User: Which surface does this minibinder cover on its target, an OmpR/PhoB-type domain-containing protein?

Target: MTGPRHGLTVTETAVLEVLRRCAGRVVGRATINREAGLDHCTERRCDSAIVSLRRVLGPDSIITVRRRGWMLTGAGAELAGELFGPRPAGADAPR

Starting binder: PNIYEILLDSLVEQALDIAKDGRKKGLTFEEIAESLQGSDEYGVSKSDYNKYEDPIEDFMKKEYEILKKSKSVEEFKKEVLKLLKKYKQ

Structure prediction before any mutation:
């Protein structure tokens, strides 16, 4: 059983952080894997994290766009903020 | 903007970024277009997006064809913004 983060593992939390940083934008698997530190894992670990995130955040929280990736919706971002608090300062800082 | 428009905007932004990166790496537009589609996998979930699925798929097909035929990133940007306007009506 994962910790008190509403049942999310460390990996699933890392994926959520990427999606929160990019809320409202479609993010591809390769980008998620790179930015969540999953490059050493099987390609499907990102996909299973998405399933878990939808379970916690609800079915309307993450949109799948076939062949392009996933997008955290405004509703999903709002609920994530309620459950996990605001994103750390500088998380979406410009490059 | 509604979720349909947010999705269209995001798809254009993603494709432009991929085109710019691919051209920096020396990829042809055909190679770039194929990379835009190459990592498709599955979320399994249903969402409010489902009623927009057909027009979104149609948009992505046309976006891909424009990208594949483009001769420059600037040409791609010009044409895909025209497409975006059409689908936002």

Reply: It covers a hydrophobic patch of target V26, I63, V65 and M71, bordered by the arginines R25, R67 and R68. The structures and binding effects here all come from computation rather than experiment. Each candidate is compared with the reference, the best design so far, beginning with the starting binder.

User: What does E53->D do in binder helix 3?

Reply: It is predicted to strengthen binding, and this candidate becomes the reference. The side chain shortens but keeps its charge. Neither version has a lasting contact with the target, so the contacts do not explain the gain.

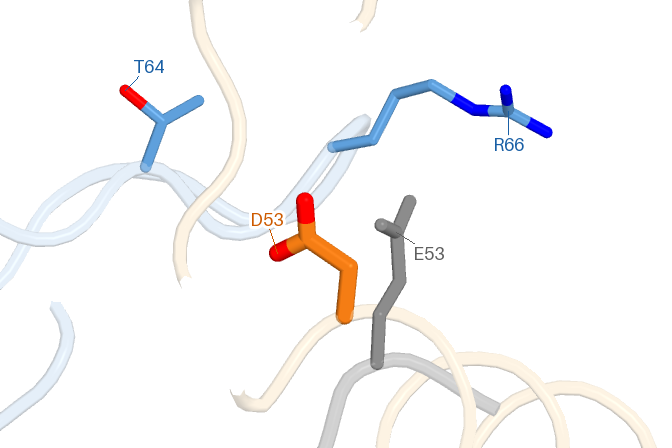
E53->D near target T64 and R66, with the old side chain gray, the new one orange and target residues blue. Dashes in these pictures mark polar contacts in a single prediction; a bond that most other predictions lack is treated as absent in the text.

User: What about I6->V and L7->M in helix 1, with N50->G in a loop?

Reply: Together they are predicted to weaken binding greatly and are dropped. Binder V6 keeps target M71 but loses G24, while M7 adds target V65 to I63 and M71. Position 50 has no steady contact either way, though glycine may loosen the loop. No single mutation can be blamed.

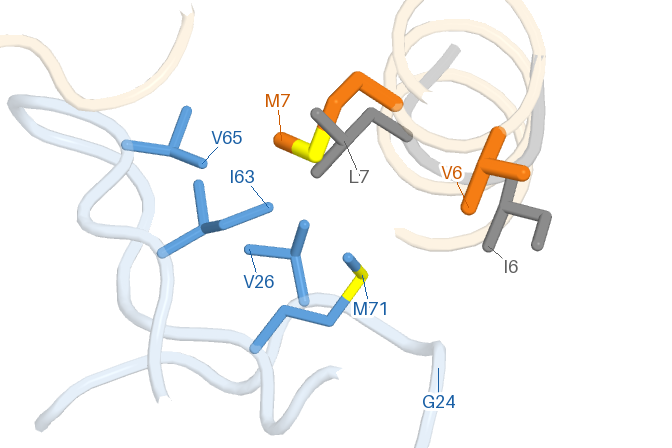
L7->M and I6->V beside target G24, I63, V65 and M71.

User: And K24->L, Y52->N and E57->Y?

Reply: Predicted binding weakens sharply, so the reference stands. There, binder Y52 rests against target I63, E57 forms a salt bridge with target R67, and K24 has no steady partner. Losing that packing or charge pairing may matter, but the candidate cannot be placed reliably on the target.

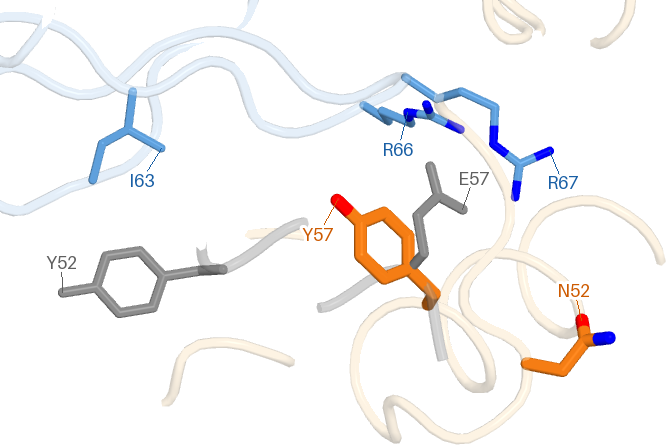
E57->Y and Y52->N with target I63, R66 and R67.

User: How does L7->D fare alone?

Reply: It is predicted to weaken binding severely, leaving no dependable bound structure. Binder L7 lies against target I63 and M71, and burying a carboxylate among those nonpolar side chains is probably costly. Leucine stays.

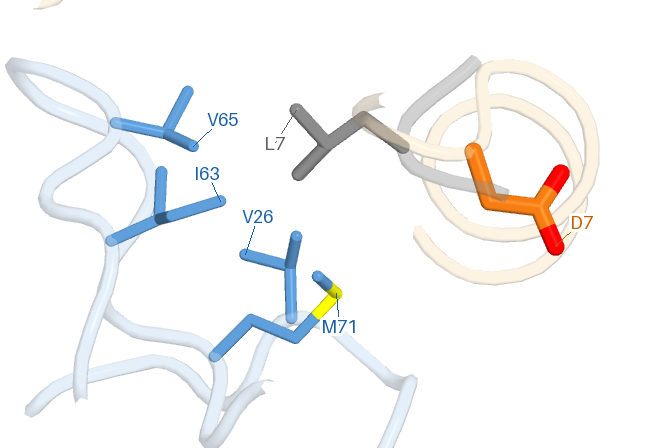
L7->D laid onto the reference pose, near target I63, V65 and M71.

User: What happens with Q14->V, further along helix 1?

Reply: Modelled binding becomes far weaker, so glutamine is retained. Binder Q14 hydrogen-bonds to both the backbone and side chain of target R68. Valine's side chain can do neither and also suits helices less well, which may be why no convincing complex emerges.

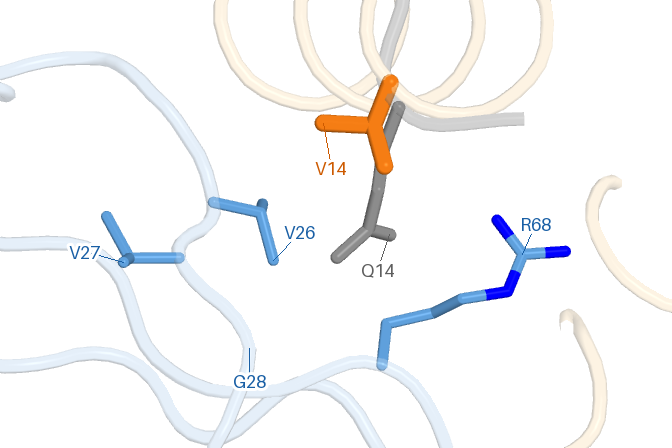
Q14->V with target V26, G28 and R68.

User: What of L11->Y, V44->Q and D53->L?

Reply: This set is predicted to weaken binding greatly and is discarded, its placement uncertain. Of the original residues, only binder L11 steadily touches the target, packing against R68 and hydrogen-bonding to it through the binder backbone. Tyrosine may crowd that spot, though the other mutations could contribute.

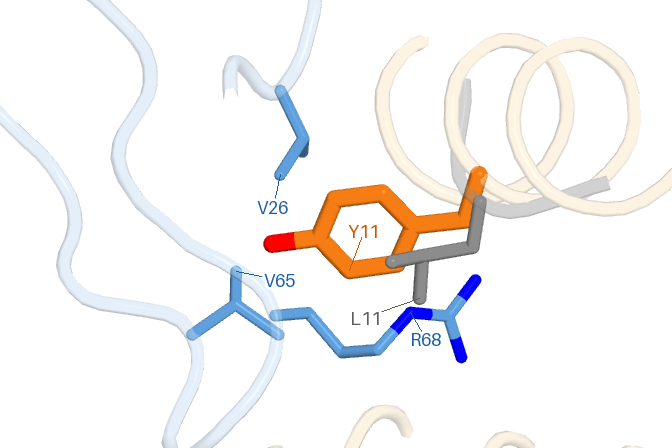
L11->Y overlaid on the reference pose, with target V26, V65 and R68.

User: And L11->Y with the loop mutations S39->K and Y42->F?

Reply: Binding is again expected to weaken greatly, and the reference holds. Binder Y42 originally leans on target W70, while S39 has no stable contact. The new arrangement is unresolved. Suspicion falls on the shared L11->Y, but neither candidate isolates it.

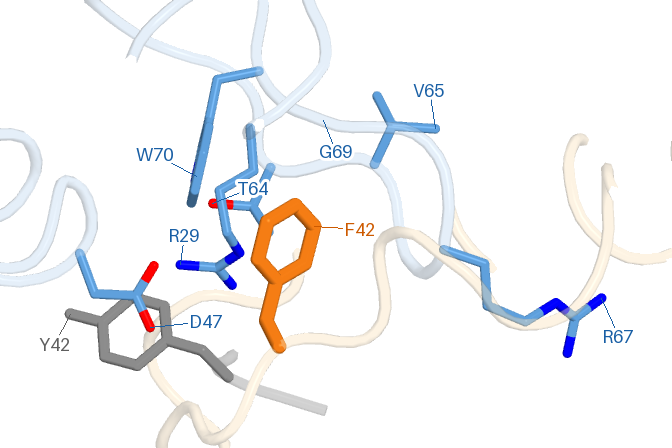
Y42->F among target residues including R29, R67 and W70.

User: What do Q37->M in helix 2 and I56->L and E57->M in helix 3 do?

Reply: They are predicted to strengthen binding, and all are carried forward. Binder M37 lies against target R67 as glutamine does, and L56 gains packing on target V65. M57 gives up the salt bridge to target R67, only grazing it and R66. Elsewhere, binder N50 gains a hydrogen bond to the target T64 backbone, while binder G38 and Y52 lose contacts. Better nonpolar packing may outweigh the losses, but the credit belongs to the set.

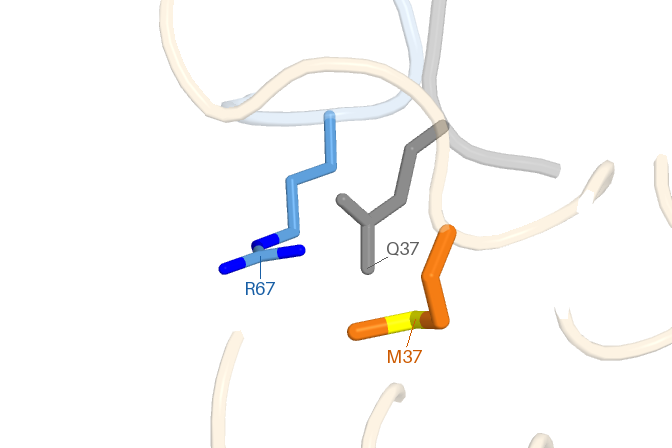
Q37->M beside target R67.

User: What about E41->D in the loop?

Reply: It is predicted to weaken binding substantially, so glutamate stays. Binder E41 forms a salt bridge with target R44, and its backbone hydrogen-bonds to target R29 and R44. Aspartate holds none of these, perhaps because its shorter reach shifts the loop. The salt bridge from binder D48 to target R54 also disappears, along with the new contacts of binder N50 and L56.

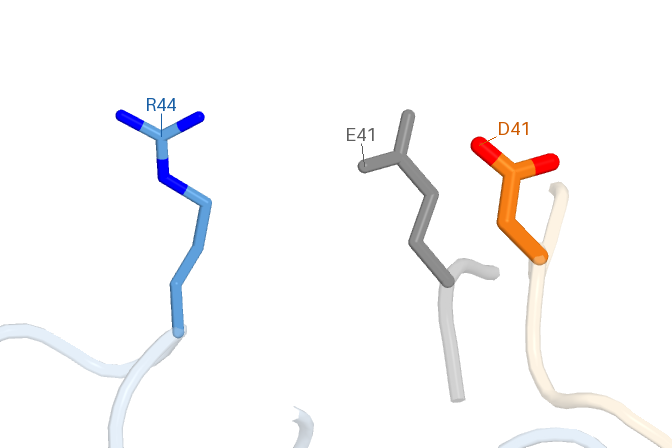
E41->D beside target R44.

User: How about E13->L, Y42->F and L56->K?

Reply: Computed binding weakens steeply, and none is kept. Binder L13 cannot maintain the salt bridge to target R25. F42 retains only target R67 from tyrosine's broad contact with R29 and R67 through W70. K56 still meets target V65, but brings a charge toward a nonpolar group. Any of these could contribute.

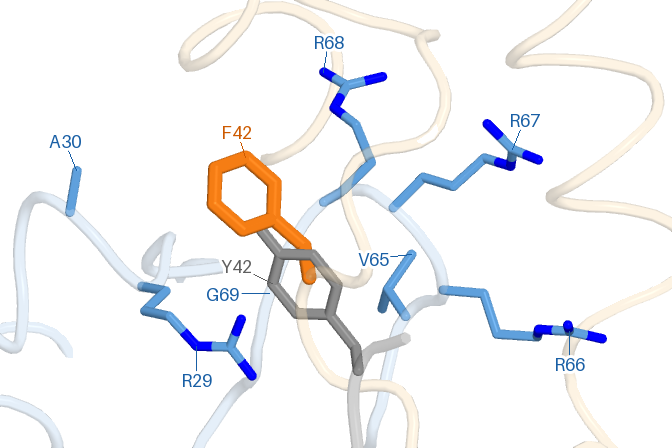
Y42->F with target residues including R29, R67 and R68.

User: And L36->G, M37->R and E63->I?

Reply: These are predicted to weaken binding greatly, with no trustworthy pose, so the reference remains. There, binder L36 and M37 pack against target R68 and R67 respectively, and binder E63 pairs with the charge of R68. The mutations remove a side chain, add a positive charge and delete a negative one, all plausibly unfavorable beside arginines.

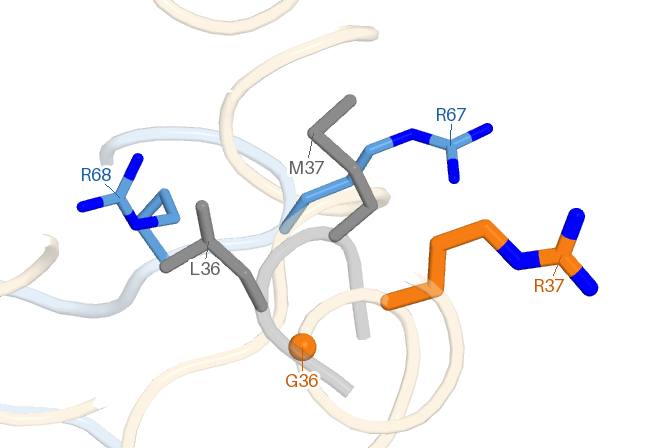
L36->G and M37->R superimposed on the reference pose, with target R67 and R68.

User: What comes of I6->T, L36->R and N50->D?

Reply: A large weakening of binding is predicted, and the candidate is set aside without a clear bound position. In the reference, binder I6 touches target M71, L36 touches target R68, and N50 bonds to the target T64 backbone. Threonine is less hydrophobic, arginine may repel R68, and aspartate lacks asparagine's hydrogen-bond donor. Their effects cannot be separated.

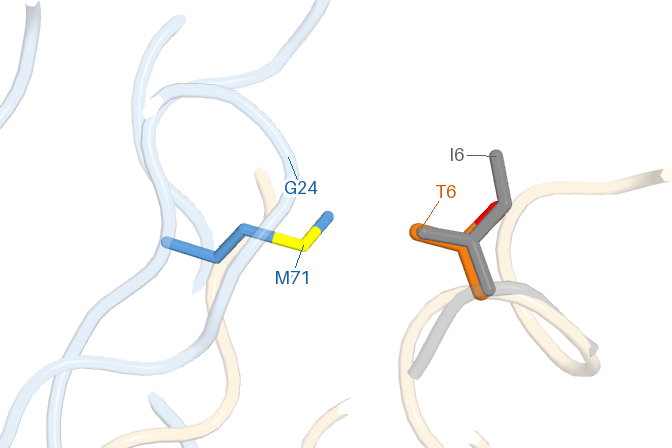
I6->T placed on the reference pose, near target G24 and M71.

User: What does Y42->H do?

Reply: This mutation is predicted to strengthen binding and joins the reference. Binder Y42 lies against target R29 and R67 through W70, whereas H42 makes no persistent contact. Meanwhile, binder M57 settles against target R66. The smaller ring might let the binder seat differently, but the contacts do not readily explain the gain.

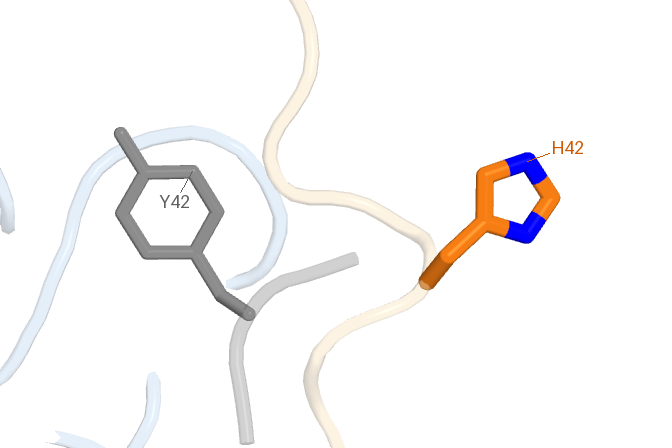
Y42->H, with the old binder laid onto the new pose and no target residue close enough to draw.

User: And L11->H?

Reply: It is predicted to weaken binding drastically, so leucine remains. Binder L11 nestles among target V26, V65 and R68. Histidine yields no reliable pose, and its flat, polar ring probably fits that site poorly, consistent with both candidates carrying tyrosine there.

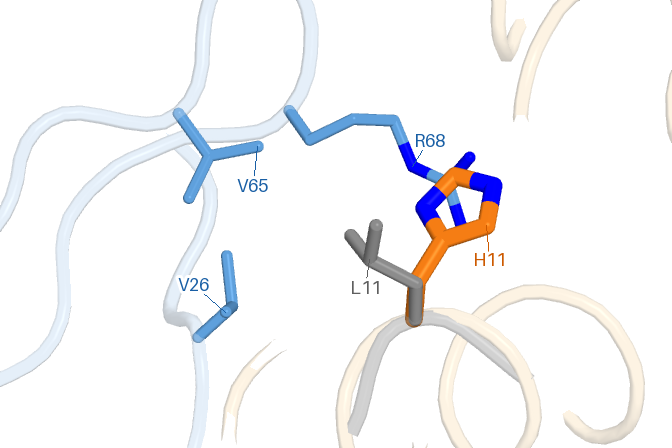
L11->H overlaid on the reference pose, among target V26, V65 and R68.

User: What about D40->S in the loop?

Reply: Predicted binding is essentially unchanged, and the reference keeps aspartate. Binder D40 only brushes target R29 and R67, and serine brushes just R67, suggesting that this charge contributes little.

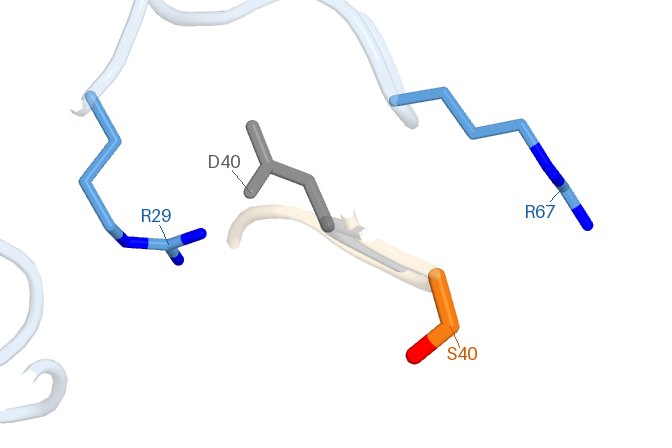
D40->S near target R29 and R67.

User: And S10->D in helix 1, G38->Q in the loop and L56->F in helix 3?

Reply: Binding is predicted to weaken sharply, with no credible placement, and the reference stays. There, binder S10 rests against target R25 and V26 and hydrogen-bonds to the V26 backbone, the binder G38 backbone bonds to target R67, and binder L56 touches target V65. Aspartate cannot donate a hydrogen bond as serine can, glutamine may restrict the loop, and phenylalanine may crowd V65, but none is tested alone.

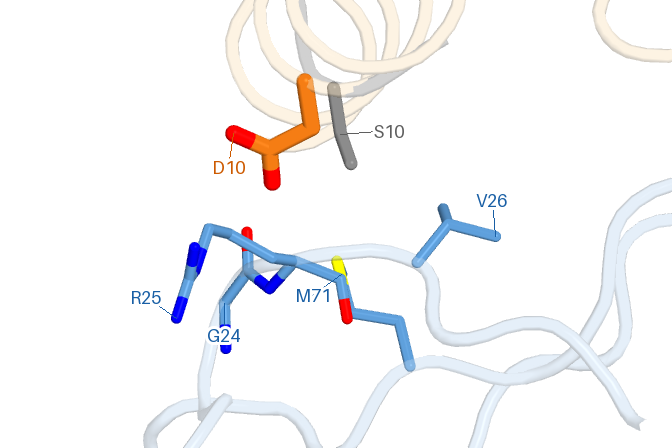
S10->D laid onto the reference pose, near target G24, R25, V26 and M71.

User: How does M60->Y in helix 3 fare?

Reply: It is predicted to weaken binding greatly and is not adopted. Binder M60 packs against target V65 and R68. Tyrosine keeps R68, adds R67 and hydrogen-bonds to the target R66 backbone, but both it and binder L56 lose V65. Covering that valine may matter more than the added contacts.

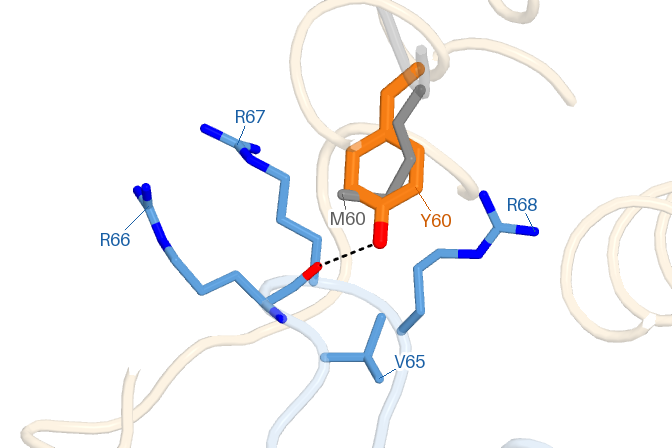
M60->Y with target V65, R66, R67 and R68.

User: Which design is best overall?

Reply: The one combining Q37->M, Y42->H, E53->D, I56->L and E57->M, which is predicted to bind far more strongly than the start.

Final binder: PNIYEILLDSLVEQALDIAKDGRKKGLTFEEIAESLMGSDEHGVSKSDYNKYDDPLMDFMKKEYEILKKSKSVEEFKKEVLKLLKKYKQ

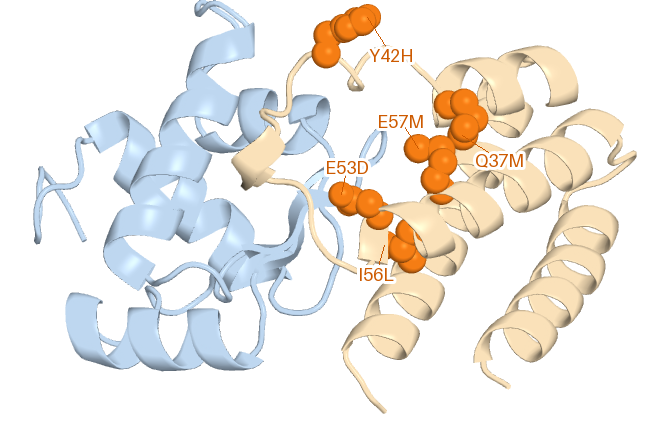
The final complex, with the target pale blue, the binder pale orange and side chains that differ from the start as orange spheres.

User: What does this target want from a binder?

Reply: The predictions favor nonpolar, nonaromatic side chains over the hydrophobic patch: binder I6 and L7 on target M71, L7 also on I63, L11 on V26 and V65, and L56 and M60 on V65. They also favor surrounding target R68 with hydrogen bonds from binder Q14, packing from L36 and the negative charge of E63. At the edges, they favor small, polar S10 against target V26, and a binder loop that keeps E41, with D48 reaching target R54 and N50 reaching T64.

Predictions for single mutations argue against a negative charge at binder position 7, a polar ring at 11 or 60, valine at 14 and a shorter acid at 41, while supporting histidine at 42 and aspartate at 53. The other preferences rest on grouped mutations or contacts alone and are less certain.